# Mutating a minibinder against adenosylcobinamide kinase

The target is bacterial adenosylcobinamide kinase.

Target sequence: MKLIIGGAYNGKLNYVKETLRVVDEDICYIQDTLDLSKSVLYGIHHFIYHNALNGISSLPFFEEHLDDLKTKVIVCDEISSGIVPLKKEERFYREEVGRILQFLSRESNSIIRIFCGIEVVLKDE

Starting binder: SAELQEIIRSIRSQIAGTERFLRIVQKAAANPKNSKERARKLNDAIAELKKQLRQLRQQLREALAQQ

Folding the sequences together gives this model.
């Protein structure tokens, strides 16, 4: 499993398309649900946010579907940049993203963070 | 309050994560094989992470003052 993390408009999609050479038809552009038939899951934070609005933890979903996810490229926005939000709902969402990224990081053999226009390798096994 | 303690815990966790990432970027910046352009971008990233740490540490001080 490959995990790609970075802020919005920081080149995550360009990395997927140009460096990993993935075509659009292989990408699930997530809005609220996941298409597990796709090899790239782009924007898992949107799925997590959708569930968080309904008071639902997304971590059990990722744990249950781990076998399907192990062959994929997973792309997530960096939600935790900057100061910590004061609103409880925003902290719940942020903590959910954090827990899920921690889980996925343990299960990934490649982790890249795109930060300030640069690709930083966090894990390469 | 319980909510304030959760906020303090979240700020401390974020500081720790940012410090870990800063160490990774600093190590990458020390690589003598870096191109001039890559070295410049890594130094910019270090400066940004240090700025984020200053902001988080100020946020922690303000939250602790409310206890």
């Amino acid at each position: 499993m490959k995990l790609i993390i970075g802020g919005a408009y920081n080149g995550k999609l360009n990395y997927v398309k140009e460096t990993l050479r993935v075509v659009d038809e292989d990408i699930c552009y997530i809005q609220d649900t996941l298409d597990l038939s796709k090899s790239v899951l782009y924007g898992i934070h949107h799925f997590i946010y959708h569930n968080a609005l309904n008071g639902i933890s997304s971590l059990p979903f990722f744990e249950e579907h781990l076998d399907d996810l192990k062959t994929k490229v997973i792309v997530c926005d960096e939600i935790s940049s900057g100061i910590v939000p004061l609103k409880k709902e925003e902290r719940f969402y942020r903590e959910e993203v954090g827990r899920i990224l921690q889980f996925l990081s343990r299960e990934s053999n490649s982790i890249i963070r795109i930060f300030c226009g640069i690709e930083v390798v966090l894990k390469d096994e | 309050s319980a909510e304030l303690q959760e906020i303090i815990r979240s700020i401390r966790s974020q500081i720790a994560g940012t410090e870990r990432f800063l160490r990774i970027v600093q190590k990458a910046a020390a690589n003598p094989k870096n191109s001039k352009e890559r070295a410049r971008k890594l130094n910019d990233a270090i400066a940004e992470l240090k700025k984020q740490l200053r902001q988080l540490r100020q946020q922690l001080r303000e939250a602790l003052a409310q206890q």

All structures and outcomes here are computed predictions, and none has been checked by experiment.

## 1. I7L

Binder Ile7, in helix 1, rests against the target's Leu86 and Arg91. With I7L, predicted binding is unchanged, so the starting design remains the reference. Leucine keeps Arg91 and trades Leu86 for target Val84, while binder Glu3 loses its salt bridge to Arg91. The changes may roughly cancel.

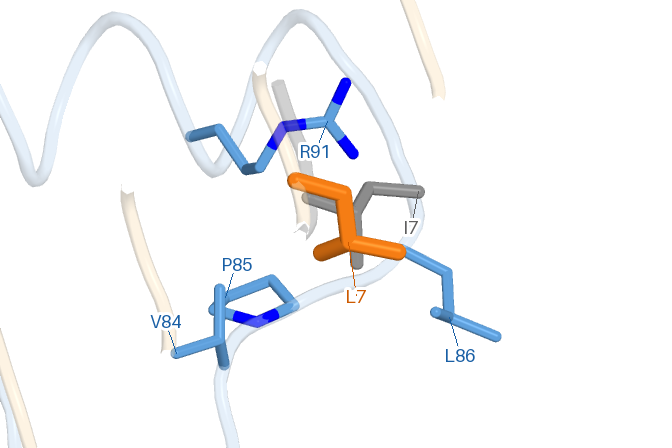
I7L beside target Val84, Pro85, Leu86 and Arg91, with the old side chain gray, the new one orange and target residues blue. Here and below, any dashes link polar atoms that lie close in one sampled model; the text counts only contacts that most of the models share.

## 2. F21W

Phe21, further along binder helix 1, nestles among the target's strand residues Arg113, Phe115, Val120 and Leu122. F21W is predicted to diminish binding sharply and is dropped. The variant cannot be placed reliably on the target, perhaps because the indole is too large for this site.

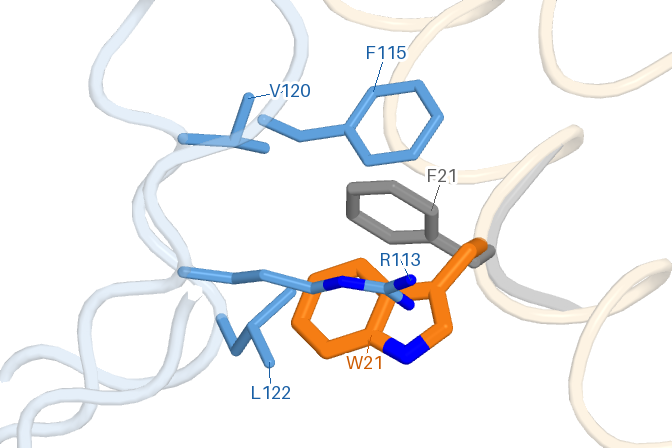
F21W laid onto the earlier design's pose, with target Arg113, Phe115, Val120 and Leu122.

## 3. S10L/I11T

Binder Ser10 and Ile11 both touch target Val84, and Ser10 hydrogen-bonds to target Glu95. The modelled interface improves with S10L/I11T, which becomes the reference. Leu10 lies against Val84, Arg91 and Glu95, whereas Thr11 only grazes Val84. Broader packing by leucine may help, but this variant cannot separate the mutations.

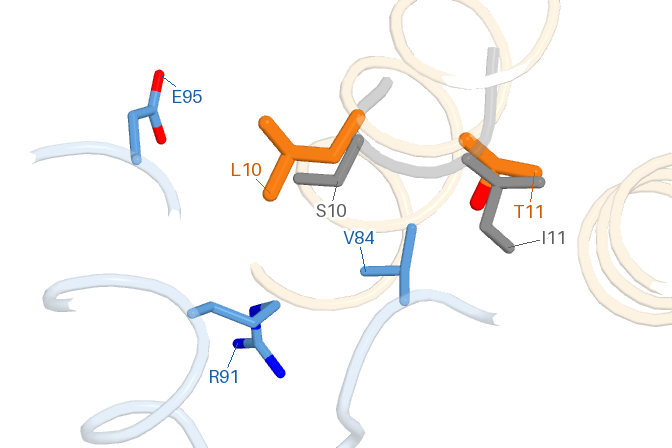
S10L/I11T with target Val84, Arg91 and Glu95.

## 4. L10S

L10S reverts only the leucine that spans target Val84, Arg91 and Glu95. Predicted binding is reduced, and Leu10 stays. Serine reaches just Val84, suggesting that leucine contributes by also covering the aliphatic stems of the charged residues.

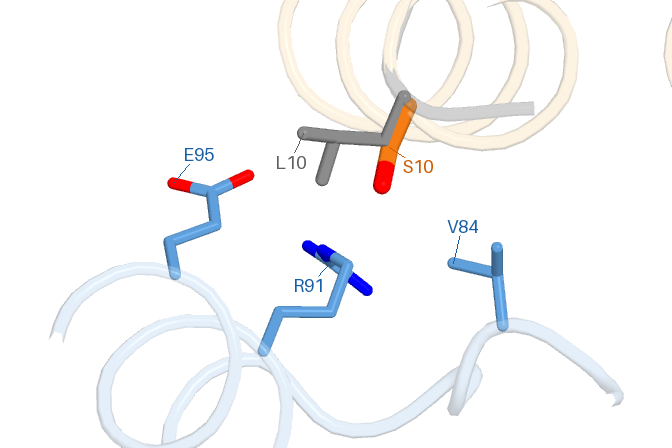
L10S with target Val84, Arg91 and Glu95.

## 5. L10E/Q14D/L42F

This variant replaces that same Leu10, along with Gln14, which hydrogen-bonds to the target's Ser80 backbone, and helix 2's Leu42, which touches target Ile118. The combination is predicted to be tolerated, but is not carried forward.

Glu10 forms salt bridges with target Arg91 and Arg94, the shorter Asp14 loses Ser80, and Phe42 retains Ile118. Binder Glu3 and Ile7 let go of Arg91, so the new charge pairs may merely offset the losses.

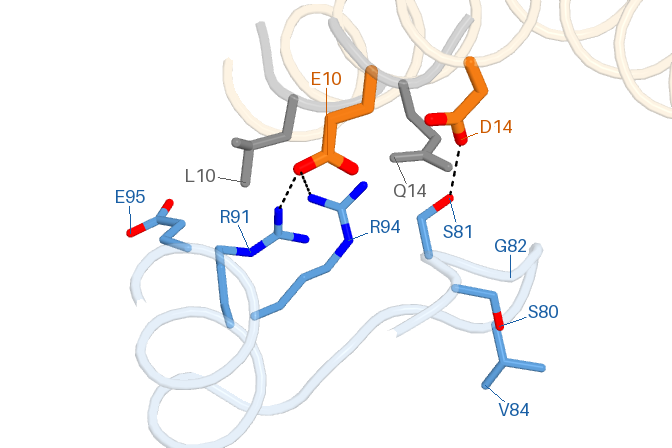
L10E and Q14D near target Ser80, Val84, Arg91, Arg94 and Glu95.

## 6. Q55L

Gln55, in binder helix 2, only brushes target Ile83. Q55L leaves predicted binding unchanged, and the reference stands. Leucine makes equally little contact, probably sitting too far out for its hydrophobicity to matter.

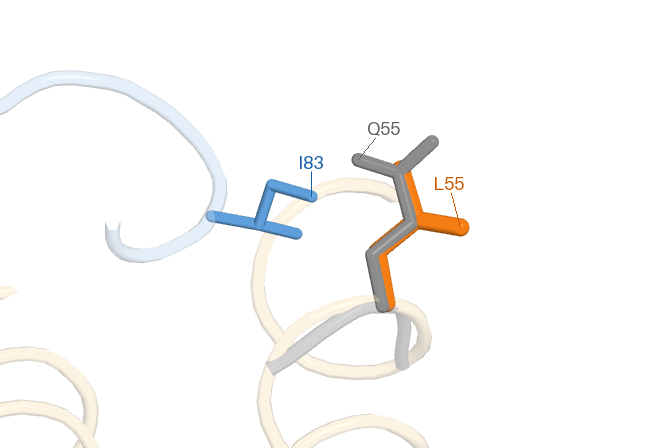
Q55L beside target Ile83.

## 7. R9Y

In the reference, binder Arg9 forms a salt bridge from helix 1 to target Glu95. R9Y is predicted to be tolerated, though it is not adopted. Tyrosine finds no lasting contact, which suggests that this bridge contributes little.

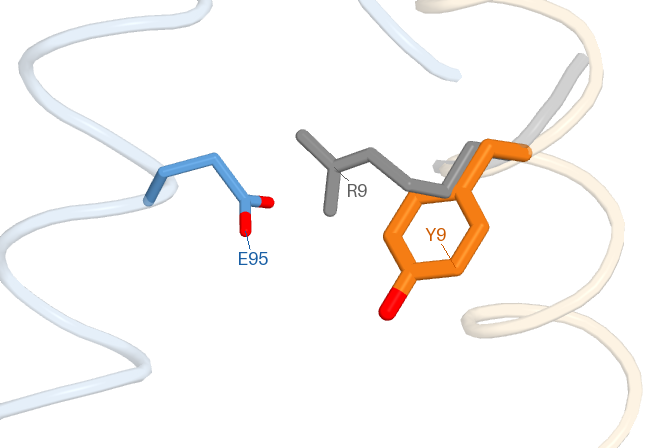
R9Y beside target Glu95.

## 8. F21D/L42Y/E48K

Binder Phe21 sits on the target's strands, Leu42 meets target Ile118, and Glu48 lies against target Phe115 and Cys116. With F21D/L42Y/E48K the modelled interface deteriorates badly, and the variant is discarded.

Asp21 pairs with target Arg113 and touches Phe115, but no longer reaches Val120 or Leu122. Tyr42 keeps Ile118, while Lys48 has no stable partner. Lost aromatic packing is a plausible cause, although no single mutation can be blamed.

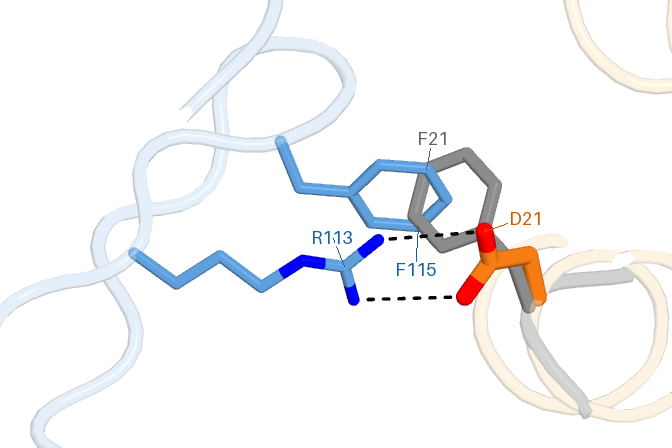
F21D with target Arg113 and Phe115, the old binder laid onto the new pose.

## 9. T11M

T11M lengthens a binder side chain that scarcely reaches target Val84. Predicted binding is unchanged, so Thr11 remains. Methionine does settle against Val84, but binder Gln59 stops packing there, possibly leaving no net gain.

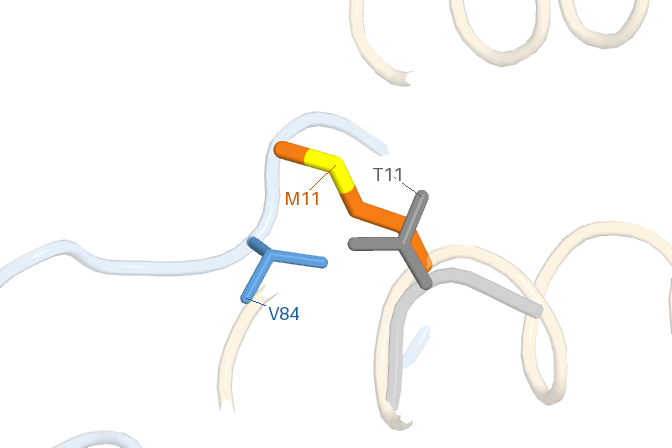
T11M beside target Val84.

## 10. S13R

Ser13, in binder helix 1, has no consistent contact with the target. S13R is predicted to boost binding and joins the reference. Arg13 takes over the salt bridge to target Glu95 from binder Arg9, while binder Leu10 loses target Arg91. Position 13 may offer the better geometry for pairing with this glutamate.

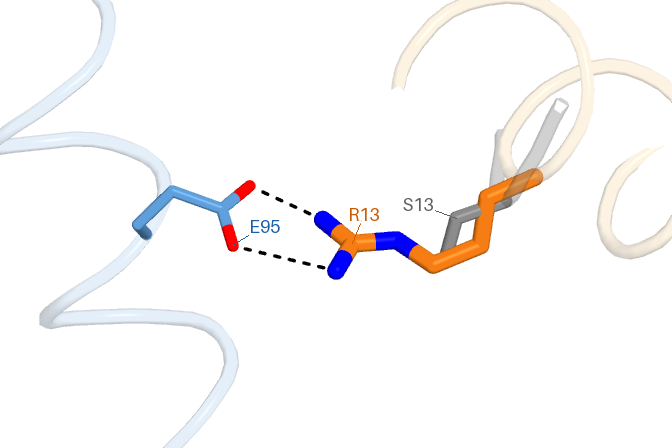
S13R beside target Glu95.

## 11. L49F

Binder Leu49, in helix 2, leans on target Phe115. L49F is predicted to be severely damaging, and leucine is retained. No dependable bound arrangement emerges, so crowding by the larger, rigid ring is only a possible explanation.

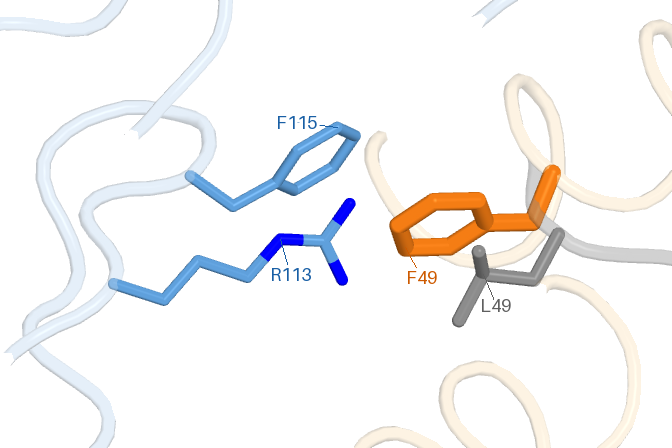
L49F with target Arg113 and Phe115.

## 12. E3V/E6V

Near the binder's N-terminus, Glu3 and Glu6 each form a salt bridge with target Arg91. E3V/E6V reduces predicted binding and is set aside. The valines hardly reach Arg91, and binder Ile7 shifts from it to target Val84. Short, neutral side chains probably cannot replace the charge pairing.

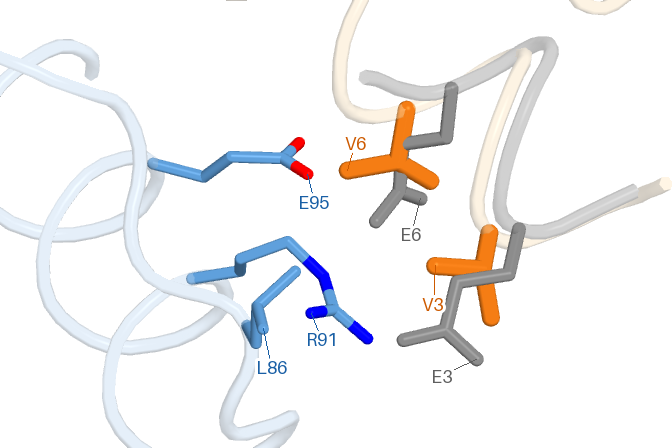
E3V/E6V with target Leu86, Arg91 and Glu95.

## 13. Q59A

Gln59, late in binder helix 2, touches target Val84 and hydrogen-bonds to its backbone. Predicted binding is improved by Q59A, making this the new reference. Alanine only skims target Ile83, so the contacts do not explain the gain. Its strong helix preference might contribute.

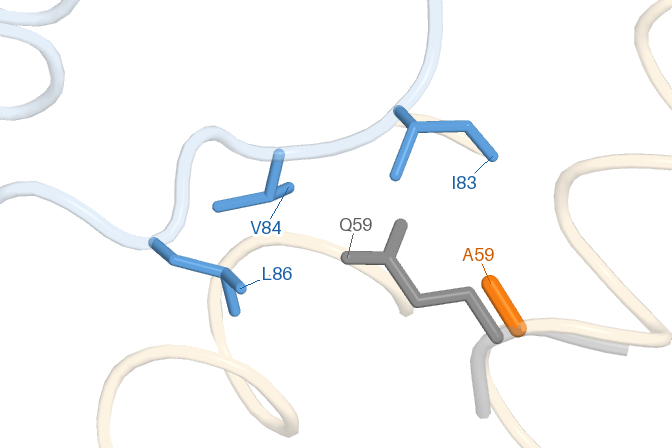
Q59A with target Ile83, Val84 and Leu86.

## 14. T11V

Binder Thr11 still makes only glancing contact with target Val84, and T11V exchanges its hydroxyl for a methyl group. The modelled interface deteriorates greatly, so threonine stays.

Valine packs against Val84, and contacts appear elsewhere, including a hydrogen bond from binder Gln14 to the target's Gly82 backbone. These changes do not account for the drop. Nor does losing the hydroxyl alone seem sufficient, since methionine is tolerated in an earlier reference.

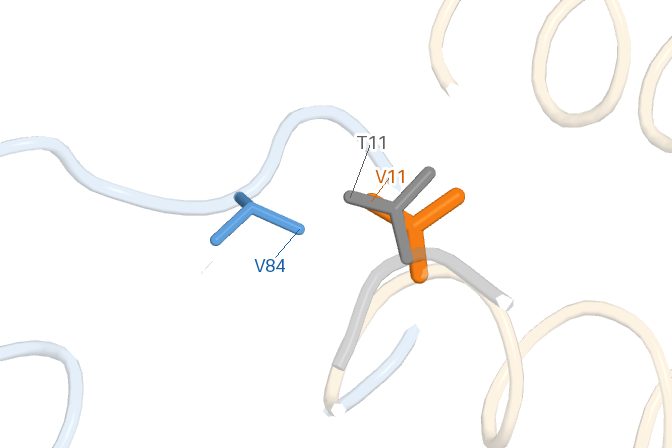
T11V beside target Val84.

## 15. R13S

R13S removes the binder arginine paired with target Glu95. The reversion is predicted to diminish binding and is not kept. Ser13 has no regular partner, and binder Arg9 resumes the bridge, apparently as a poorer substitute.

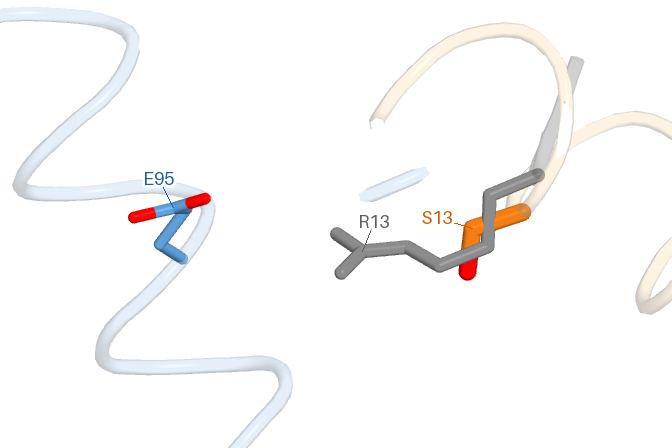
R13S beside target Glu95.

## 16. T11I/R13S

This variant restores the starting residues at binder Thr11, on the fringe of target Val84, and Arg13, the partner of target Glu95. Predicted binding is strongly reduced, and the reference holds.

Ile11 rests on Val84, while Ser13 loses the bridge. The drop exceeds that of R13S alone, implicating isoleucine too. Position 11 may disfavor nonpolar β-branched side chains, though the contacts do not show why.

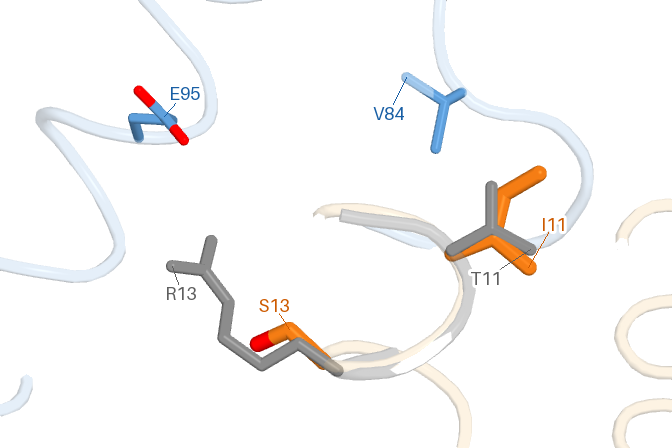
T11I/R13S with target Val84 and Glu95.

## 17. A28E/L42I/N43Q

Binder Leu42 touches target Ile118, whereas Ala28 in helix 1 and Asn43 in helix 2 make no sustained target contact. Together, the mutations are predicted to be advantageous and are adopted. Ile42 still meets Ile118, and neither Glu28 nor Gln43 engages the target. The contacts offer no clear reason, and no mutation can be credited individually.

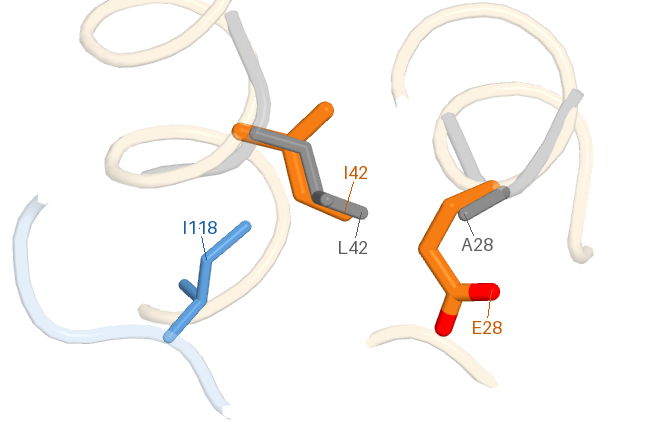
L42I and A28E with target Ile118.

## The resulting design and what the target wants

The best design is variant 17, carrying S10L/I11T/S13R/A28E/L42I/N43Q/Q59A. Its predicted binding is greatly improved over the start, and its interface is modelled with confidence.

Final binder: SAELQEIIRLTRRQIAGTERFLRIVQKEAANPKNSKERARKIQDAIAELKKQLRQLRQALREALAQQ

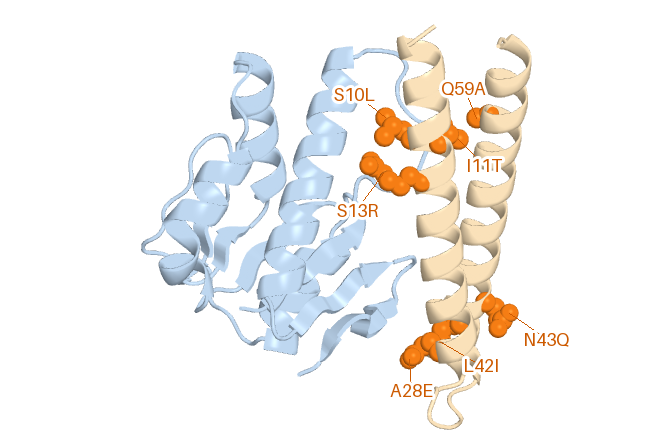
The final complex, with the target pale blue, the binder pale orange and side chains that differ from the start as orange spheres.

Against the target's strands, the predictions favor closely fitted hydrophobic side chains. Binder Phe21 covers target Arg113, Phe115, Val120 and Leu122, and binder Leu49 meets Phe115. The binder's Ile24, Ile42, Ala45 and Glu48 extend this patch.

At the target's helix, they favor complementary charges: binder Glu3 and Glu6 for target Arg91, and an arginine at binder position 13 for target Glu95. Along the nearby target loop, the preferred design places Leu10 on target Val84 and a small Ala59 on target Ile83. Binder Gln14 hydrogen-bonds to the target's Ser80 backbone and Arg94, and position 11 stays threonine.

The predictions argue against tryptophan at binder position 21, phenylalanine at 49, valine or isoleucine at 11, serine at 10 or 13, and replacing both N-terminal glutamates with valine. Aspartate at 21 is also suspect, though it appears only in combination. As positions 11 and 59 show, more contact does not always mean better predicted binding.